# Shaping a minibinder against a Microbacterium aspartyl protease

The starting design is an 81-residue minibinder that rests on its target with two helices and a strand. The target is an aspartyl protease family protein from Microbacterium, and the sequence used may be just one domain of it.

Target: MLLGLDVLRRHRLDFRFSVPQLVLDADSPVDERRALVQSSRGHPYVEVARADGAWPAIWDSGASVSVIDRGVVARHPELFHPAGEAEGTDASGAANELPLVLLPEVSIGGRRFPPSIAAVADIAALARPDDPGFELILGMPMLRHADWALDLREGWWGYLA

Starting binder: RRIVRRYIPPRGGSSLTNEVPRELVIGLEKLPSEIEEVEVEEEEDSVSLTIRFKDGFSIVAAAPDPESLAHVLGELWRLLQ

A model of the two together, with the target as the first chain:
Amino acid sequence: MLLGLDVLRRHRLDFRFSVPQLVLDADSPVDERRALVQSSRGHPYVEVARADGAWPAIWDSGASVSVIDRGVVARHPELFHPAGEAEGTDASGAANELPLVLLPEVSIGGRRFPPSIAAVADIAALARPDDPGFELILGMPMLRHADWALDLREGWWGYLA
Amino acid sequence: RRIVRRYIPPRGGSSLTNEVPRELVIGLEKLPSEIEEVEVEEEEDSVSLTIRFKDGFSIVAAAPDPESLAHVLGELWRLLQ
Repeated sequence: MLLGLDVLRRHRLDFRFSVPQLVLDADSPVDERRALVQSSRGHPYVEVARADGAWPAIWDSGASVSVIDRGVVARHPELFHPAGEAEGTDASGAANELPLVLLPEVSIGGRRFPPSIAAVADIAALARPDDPGFELILGMPMLRHADWALDLREGWWGYLA
Repeated sequence: RRIVRRYIPPRGGSSLTNEVPRELVIGLEKLPSEIEEVEVEEEEDSVSLTIRFKDGFSIVAAAPDPESLAHVLGELWRLLQ
């Protein structure tokens, strides 16, 4: 079951994956309120930093696996290690085995996240022309390492203690 | 202090958000459909609702009054079904 962000965007959302729990409209402190970039449809973006740059990423707690754009892997093969294959659907909608890679350690908002497995797919082309581009879908295997506050109406995000 | 109170989620005329566009979904990996417990806690200036699921996940919402909380519950109920 996926929660509808469009309905919940009127609320501050505390994703306490460590419990696990979703809290609406808490006033708990966050470490820092960082500006939240959003698509025209309200998808939240974060910047995923690595040694030589950053990947704009969609924050997606509904994704059971993270996905890295195939073009990124092709341009930076030294950053990734093959990690097998998984069943999935490519950009054409066909069922396929998707390559898996090990992502390097990354930093998001100054917090480090351990290497994590991601599927490789053509995702950058999915961005609408008027929306921010993205190269990574940041899924639960990465998100679960932190507790996050998101406020889409006020336009900020931060980490919970 | 623990007060377990039912209720009936508000339906019909109390919500204008019944038609949620599905392309804007942030989901948890997989929410169980089975609720184990619903708890309402009342304090002088606020009320809170806790929905606990059989797999250990919970949703907590706080509101300044019971009417606001009932509206939130109605939103959550529609999304969970």

The binder's strand 4 pairs with a target strand running from P20 to L24, with S58 and V60 supplying backbone hydrogen bonds and F57 and A61 adding nonpolar contact. Helix 2 lies against the target's V7, L8, R10 and H11, chiefly through E75 and L79. Helix 1 reaches a more scattered set of target residues, including L2, F15, R41, H43 and S61.

Nothing here is measured: the structures are predicted, and each effect comes from comparing computed assessments of the interface. Every mutant is built on the best design so far, called the current lead, and judged against it. Replacements always refer to the binder.

## Helix 1 and the target's R41, H43 and S61

The first replacement is L24V. In the starting design, the binder's L24 rests against the target's R41 and H43. The mutant is predicted to bind more weakly and is set aside. Valine keeps no consistent contact with the target, and the binder moves. Being one carbon shorter and branched near the backbone, valine probably cannot span the gap that leucine fills.

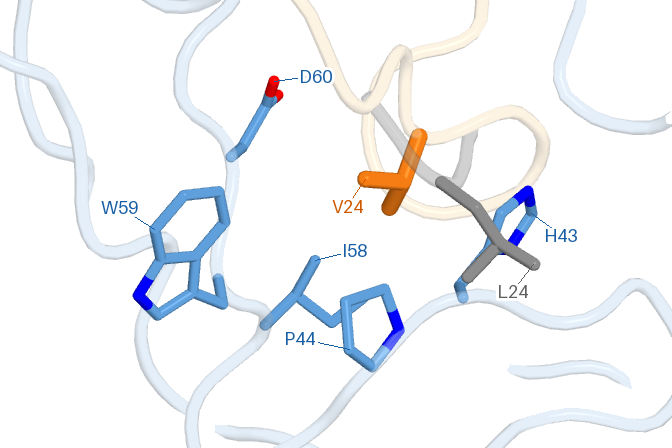
L24V near the target's H43, P44, W59 and D60, with the old binder overlaid on the new pose, the old side chain in gray, the new one in orange and target residues in blue. Here and below, any dashes link polar atoms that lie close in one sampled model; the description keeps to bonds found in a majority of the models.

L24F puts an aromatic ring in place of the same leucine beside R41 and H43. Predicted affinity is again lower. The ring only grazes the target's H43 and D60, the binder repositions, and its S58 loses the backbone hydrogen bond to the target's P20. Since both a smaller and a larger nonpolar residue fall short, leucine's shape seems to matter in this arrangement.

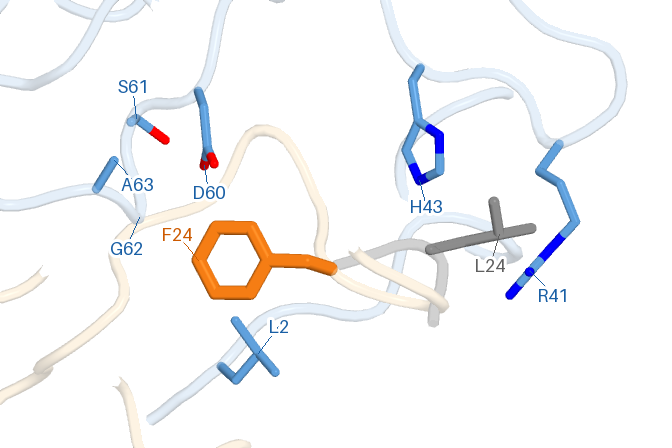
L24F among the target's R41, H43, D60, S61 and G62.

G27I+G56M replaces two glycines. The backbone of the binder's G27 hydrogen-bonds to the target's S61 and G62, while G56, in strand 4, just brushes the target's P20. This mutant is predicted to bind far more weakly. No reliable placement of the binder emerges, so there are no new contacts to interpret. Glycine fits tight spaces and adopts backbone angles that other residues resist, and either change could be disruptive, but the pair does not reveal which is responsible.

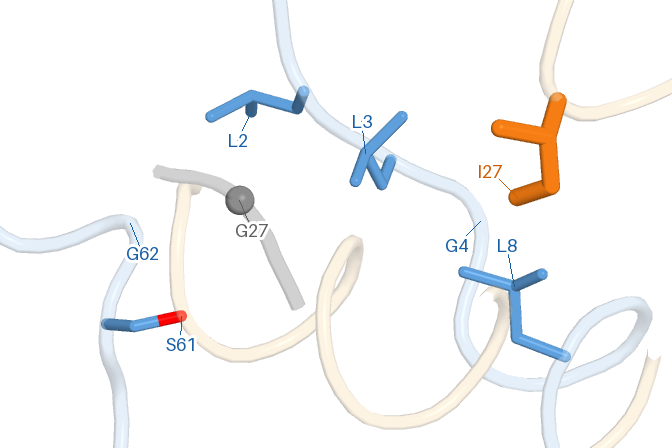
G27I, with the mutant overlaid on the earlier design's pose, near the target's L2, L3, G4, S61 and G62.

## Helix 2 beside R10

E75R reverses a charge. The binder's glutamate forms a salt bridge with the target's R10, hydrogen-bonds to H11 and leans on V7. The replacement is predicted to be harmful. Arginine preserves the contacts with V7 and H11, but it brings a positive charge close to R10. The binder also shifts, and its I26 trades the target's L5 for L8. Turning an attraction into a repulsion is the likeliest cause of the loss.

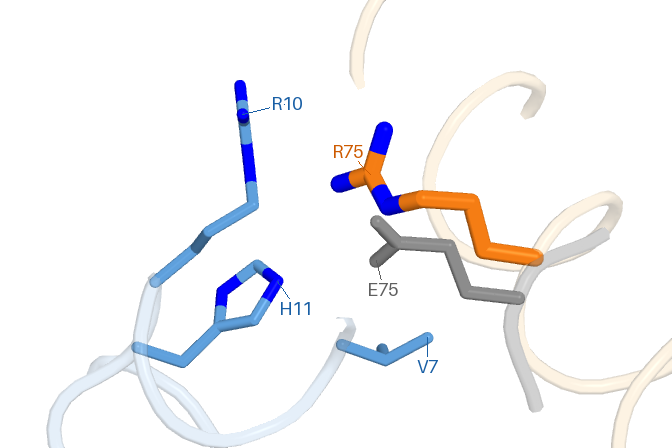
E75R beside the target's V7, R10 and H11.

## Helix 1 near the target's M1 and G62

K30L changes a lysine that makes only glancing contact with the target's M1. Predicted affinity falls, and the starting design remains the current lead.

The leucine meets the target's L3 and forms a backbone hydrogen bond with M1. As the binder resettles, its L28 and A62 gain backbone bonds to the target's L3 and L24 respectively, and its V72 reaches H11, while E75 loses touch with V7. These contacts do not explain the result, and they show that added contacts need not mean higher predicted affinity.

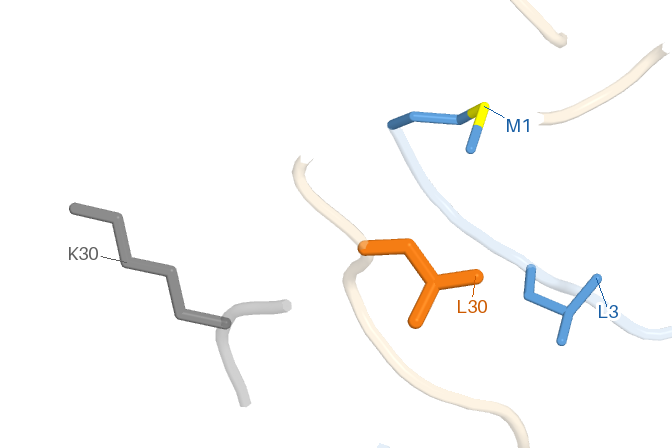
K30L beside the target's M1 and L3, with the old binder overlaid on the new pose.

G27Q alters, on its own, the glycine whose backbone bonds to the target's S61 and G62. The mutant is predicted to bind more tightly and becomes the current lead.

The glutamine has no lasting contact with the target. The binder takes up a different position, in which its I26 leaves the target's L5 and P44 and its E75 leaves V7. The gain may come from this overall rearrangement, although the contacts offer no direct explanation. Glycine is evidently dispensable at 27, but that does not settle whether isoleucine or the accompanying G56M caused the earlier drop.

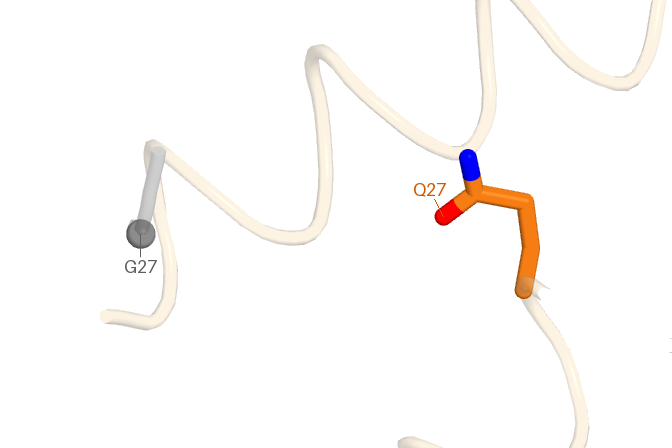
G27Q, with the old binder overlaid on the new pose and no target residue near enough to be drawn.

## Helix 2 and the R10–H11 loop

H71E+V72I changes two neighbors in helix 2. The binder's H71 hydrogen-bonds to the target's R10, and V72 lightly touches the target's H11 and L24. Together the replacements are predicted to be helpful, and both are carried forward with G27Q.

I72 now sits firmly against H11, while E71 only skims R10. Isoleucine's extra carbon may close a small gap, and glutamate may benefit from the nearby positive charge even without a salt bridge. Neither is tested alone, so the credit belongs to the pair.

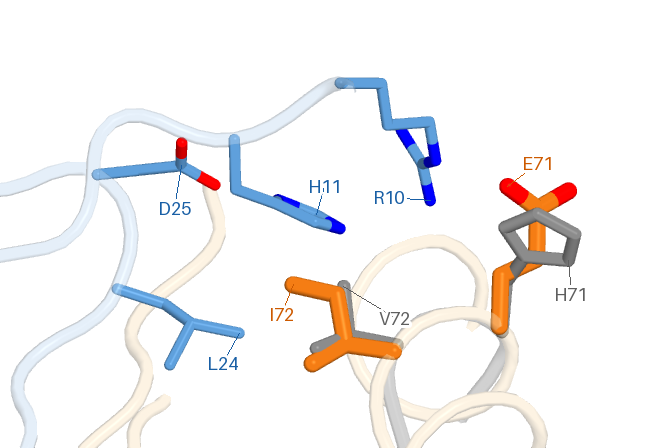
H71E+V72I near the target's R10, H11, L24 and D25.

## Strand 1

Y7F removes the hydroxyl from a binder tyrosine that has no persistent contact with the target. Predicted affinity is essentially unchanged, and the current lead keeps its tyrosine. Phenylalanine does not engage the target either, which fits a conservative change outside the interface.

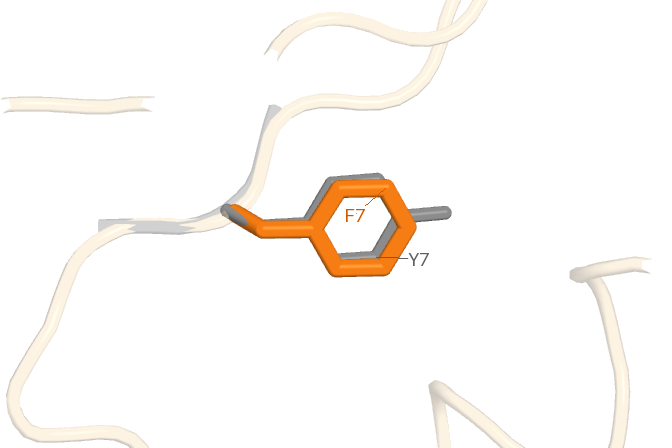
Y7F, with no target residue within drawing range.

## Helix 2 along G4, V7 and L8

L79D introduces a carboxylate where, in the current lead, leucine lies against the target's G4 and L8. Weaker binding is predicted. The aspartate contacts G4 and V7 and hydrogen-bonds to their backbone, but it also comes close to the target's negatively charged D6. Nearby, the binder's L76 moves from L8 to V7, and L80 picks up M1. Charge repulsion, together with the cost of removing water from a carboxylate on a largely nonpolar patch, probably outweighs the new bonds.

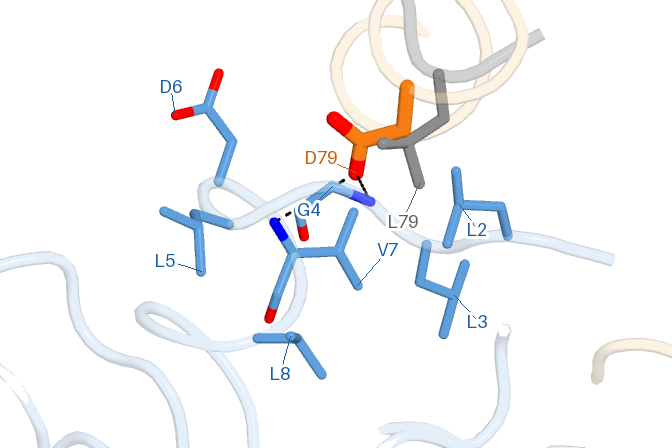
L79D against the target's G4, D6, V7 and L8.

L79A trims the same leucine, the one covering G4 and L8, to a methyl group. This is predicted to be harmless but brings no clear gain, so it is not adopted. Alanine touches the target's V7 and L8 and makes a backbone hydrogen bond with G4. The binder's L76 gains contact with the target's L24, and L80 with L3. These small adjustments may make up for the missing bulk.

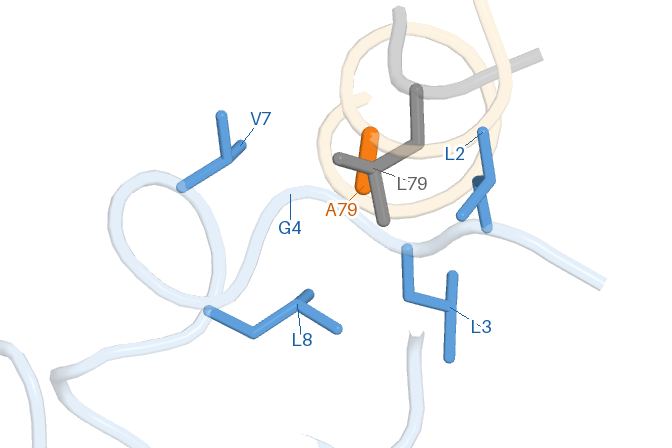
L79A near the target's L3, G4, V7 and L8.

L79M offers G4 and L8 a longer, more flexible side chain in place of leucine. The mutant is predicted to bind about as tightly as the current lead, and leucine stays. Methionine meets the same target residues that leucine does. Taken together, the mutants at 79 suggest a site that accepts nonpolar residues of varied size but disfavors a negative charge.

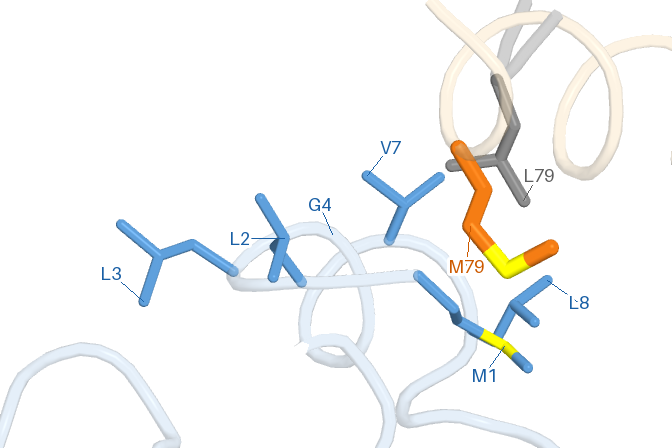
L79M beside the target's G4, V7 and L8.

E75Y replaces the glutamate that still holds the target's R10 by a salt bridge and H11 by a hydrogen bond. Predicted affinity is much lower. Tyrosine rests on V7 but makes neither polar interaction, and the binder's L79 loses contact with L8. Both arginine and tyrosine give up the salt bridge, which points to the acidic group as the valuable feature here. The bulky ring may also disturb the seating of the helix.

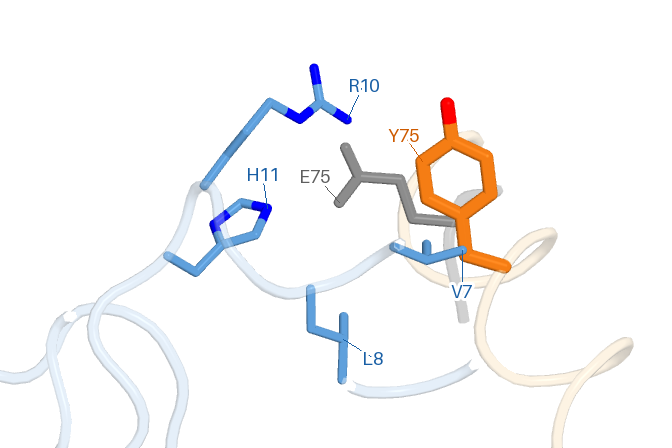
E75Y among the target's V7, L8, R10 and H11.

## Strand 4 and its partner strand

S58R lengthens a serine that makes backbone hydrogen bonds with the target's P20 and L22 and also hydrogen-bonds to Q21. The replacement is predicted to be very harmful. Of those bonds, only the one to L22 survives, and the binder's V60 loses its contact with Q21. A long, charged side chain probably loosens this end of the pairing. Backbone bonds can thus depend on side-chain choice, because the side chain affects how closely two strands approach.

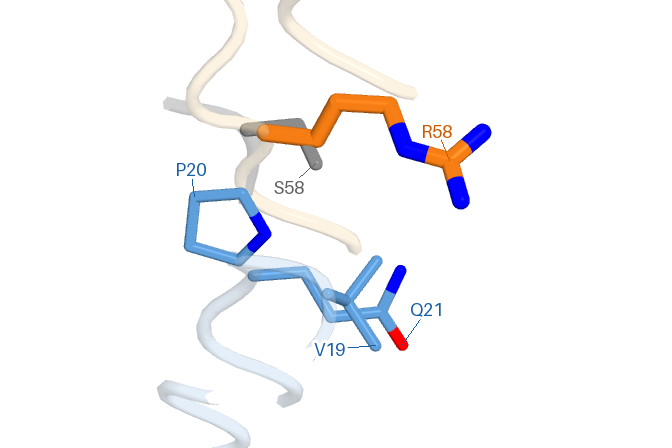
S58R near the target's V19, P20 and Q21.

A62F lies at the other end of the pairing, where the binder's alanine makes only faint contact with the target's L24. Tighter binding is predicted, and this mutant takes over as the current lead.

Phenylalanine lies against the target's V23, D25 and A26, and its backbone hydrogen-bonds to L24. The binder's I59 gives up some contact with L22. The ring probably covers surface that alanine leaves open, while the new backbone bond extends the pairing.

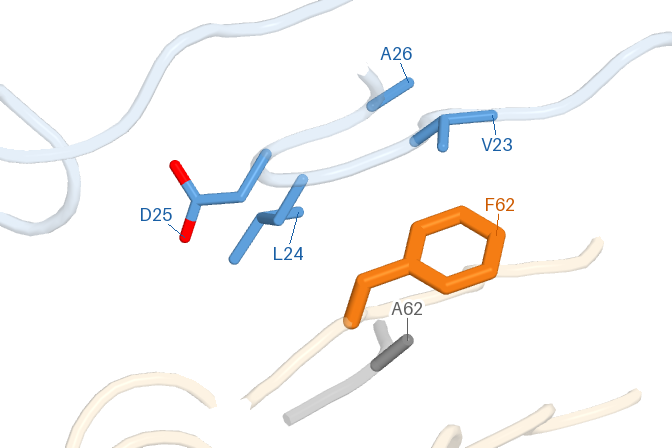
A62F alongside the target's V23, L24, D25 and A26.

## Positions 74 and 59, in helix 2 and strand 4

G74A adds a methyl group to a helix 2 glycine that does not consistently meet the target. Predicted affinity stays about level, and the replacement is not kept. Alanine makes no regular contact either. It generally stabilizes helices better than glycine, but no such benefit is apparent in this comparison of interfaces.

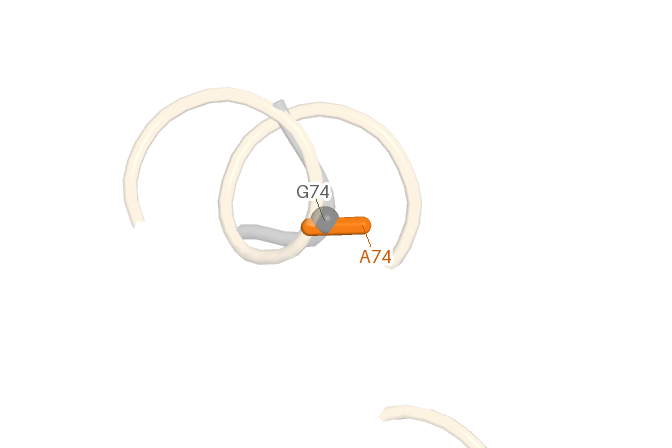
G74A, with no target residue close enough to appear.

I59L moves the branch point of a strand 4 side chain that lightly touches the target's L22 and L24. The mutant is predicted to bind more weakly and is dropped. Leucine makes fuller contact with the target's L24, but the binder's L76 loses its hold on L8. Isoleucine's branching near the backbone suits a strand, and leucine's different shape may disturb the fit between strand 4 and helix 2.

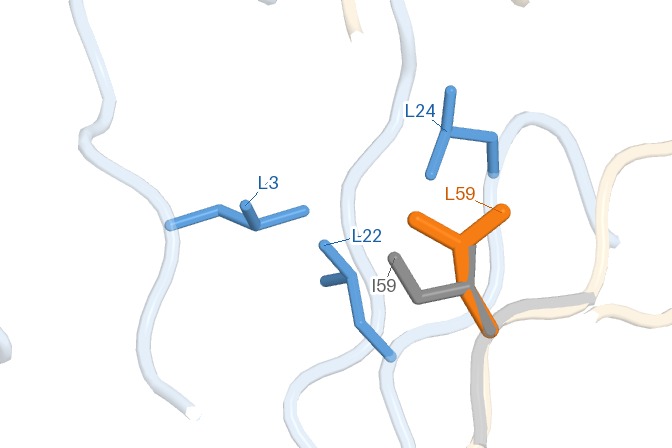
I59L near the target's L3, L22 and L24.

## The resulting design

The best design overall carries G27Q+A62F+H71E+V72I. It is predicted to bind far more tightly than the starting design, and its interface is modelled with confidence.

Final binder: RRIVRRYIPPRGGSSLTNEVPRELVIQLEKLPSEIEEVEVEEEEDSVSLTIRFKDGFSIVAFAPDPESLAEILGELWRLLQ

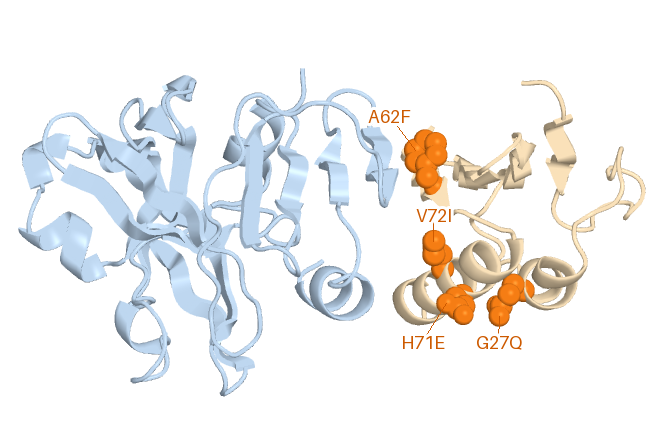
The whole final complex, with the target in pale blue, the binder in pale orange and the side chains that differ from the start as orange spheres.

## What this target wants from a binder

The predictions favor an interface carried by strand 4 and helix 2; helix 1 no longer figures among the main contacts. Along the target's P20 to A26, they favor backbone pairing through the binder's S58, V60 and F62, with nonpolar support from F57 and A61. Position 58 suits a small polar residue that can bond to Q21, position 59 does better with isoleucine than leucine, and position 62 benefits from an aromatic ring over V23, D25 and A26.

On helix 2, the predictions favor glutamate at 75, facing the target's R10 and H11, and the combination of E71 with I72. The binder's L76 covers the target's L8, while position 79, next to G4, takes leucine, methionine or alanine about equally well. Away from these contacts, glutamine is preferred to glycine at 27, for reasons that remain unclear.

The changes to avoid are a positive charge or aromatic ring at 75, a negative charge at 79 near the target's D6, and a long, charged side chain at 58. In the starting arrangement, the predictions also disfavor valine or phenylalanine at 24, leucine at 30, and the combination G27I+G56M.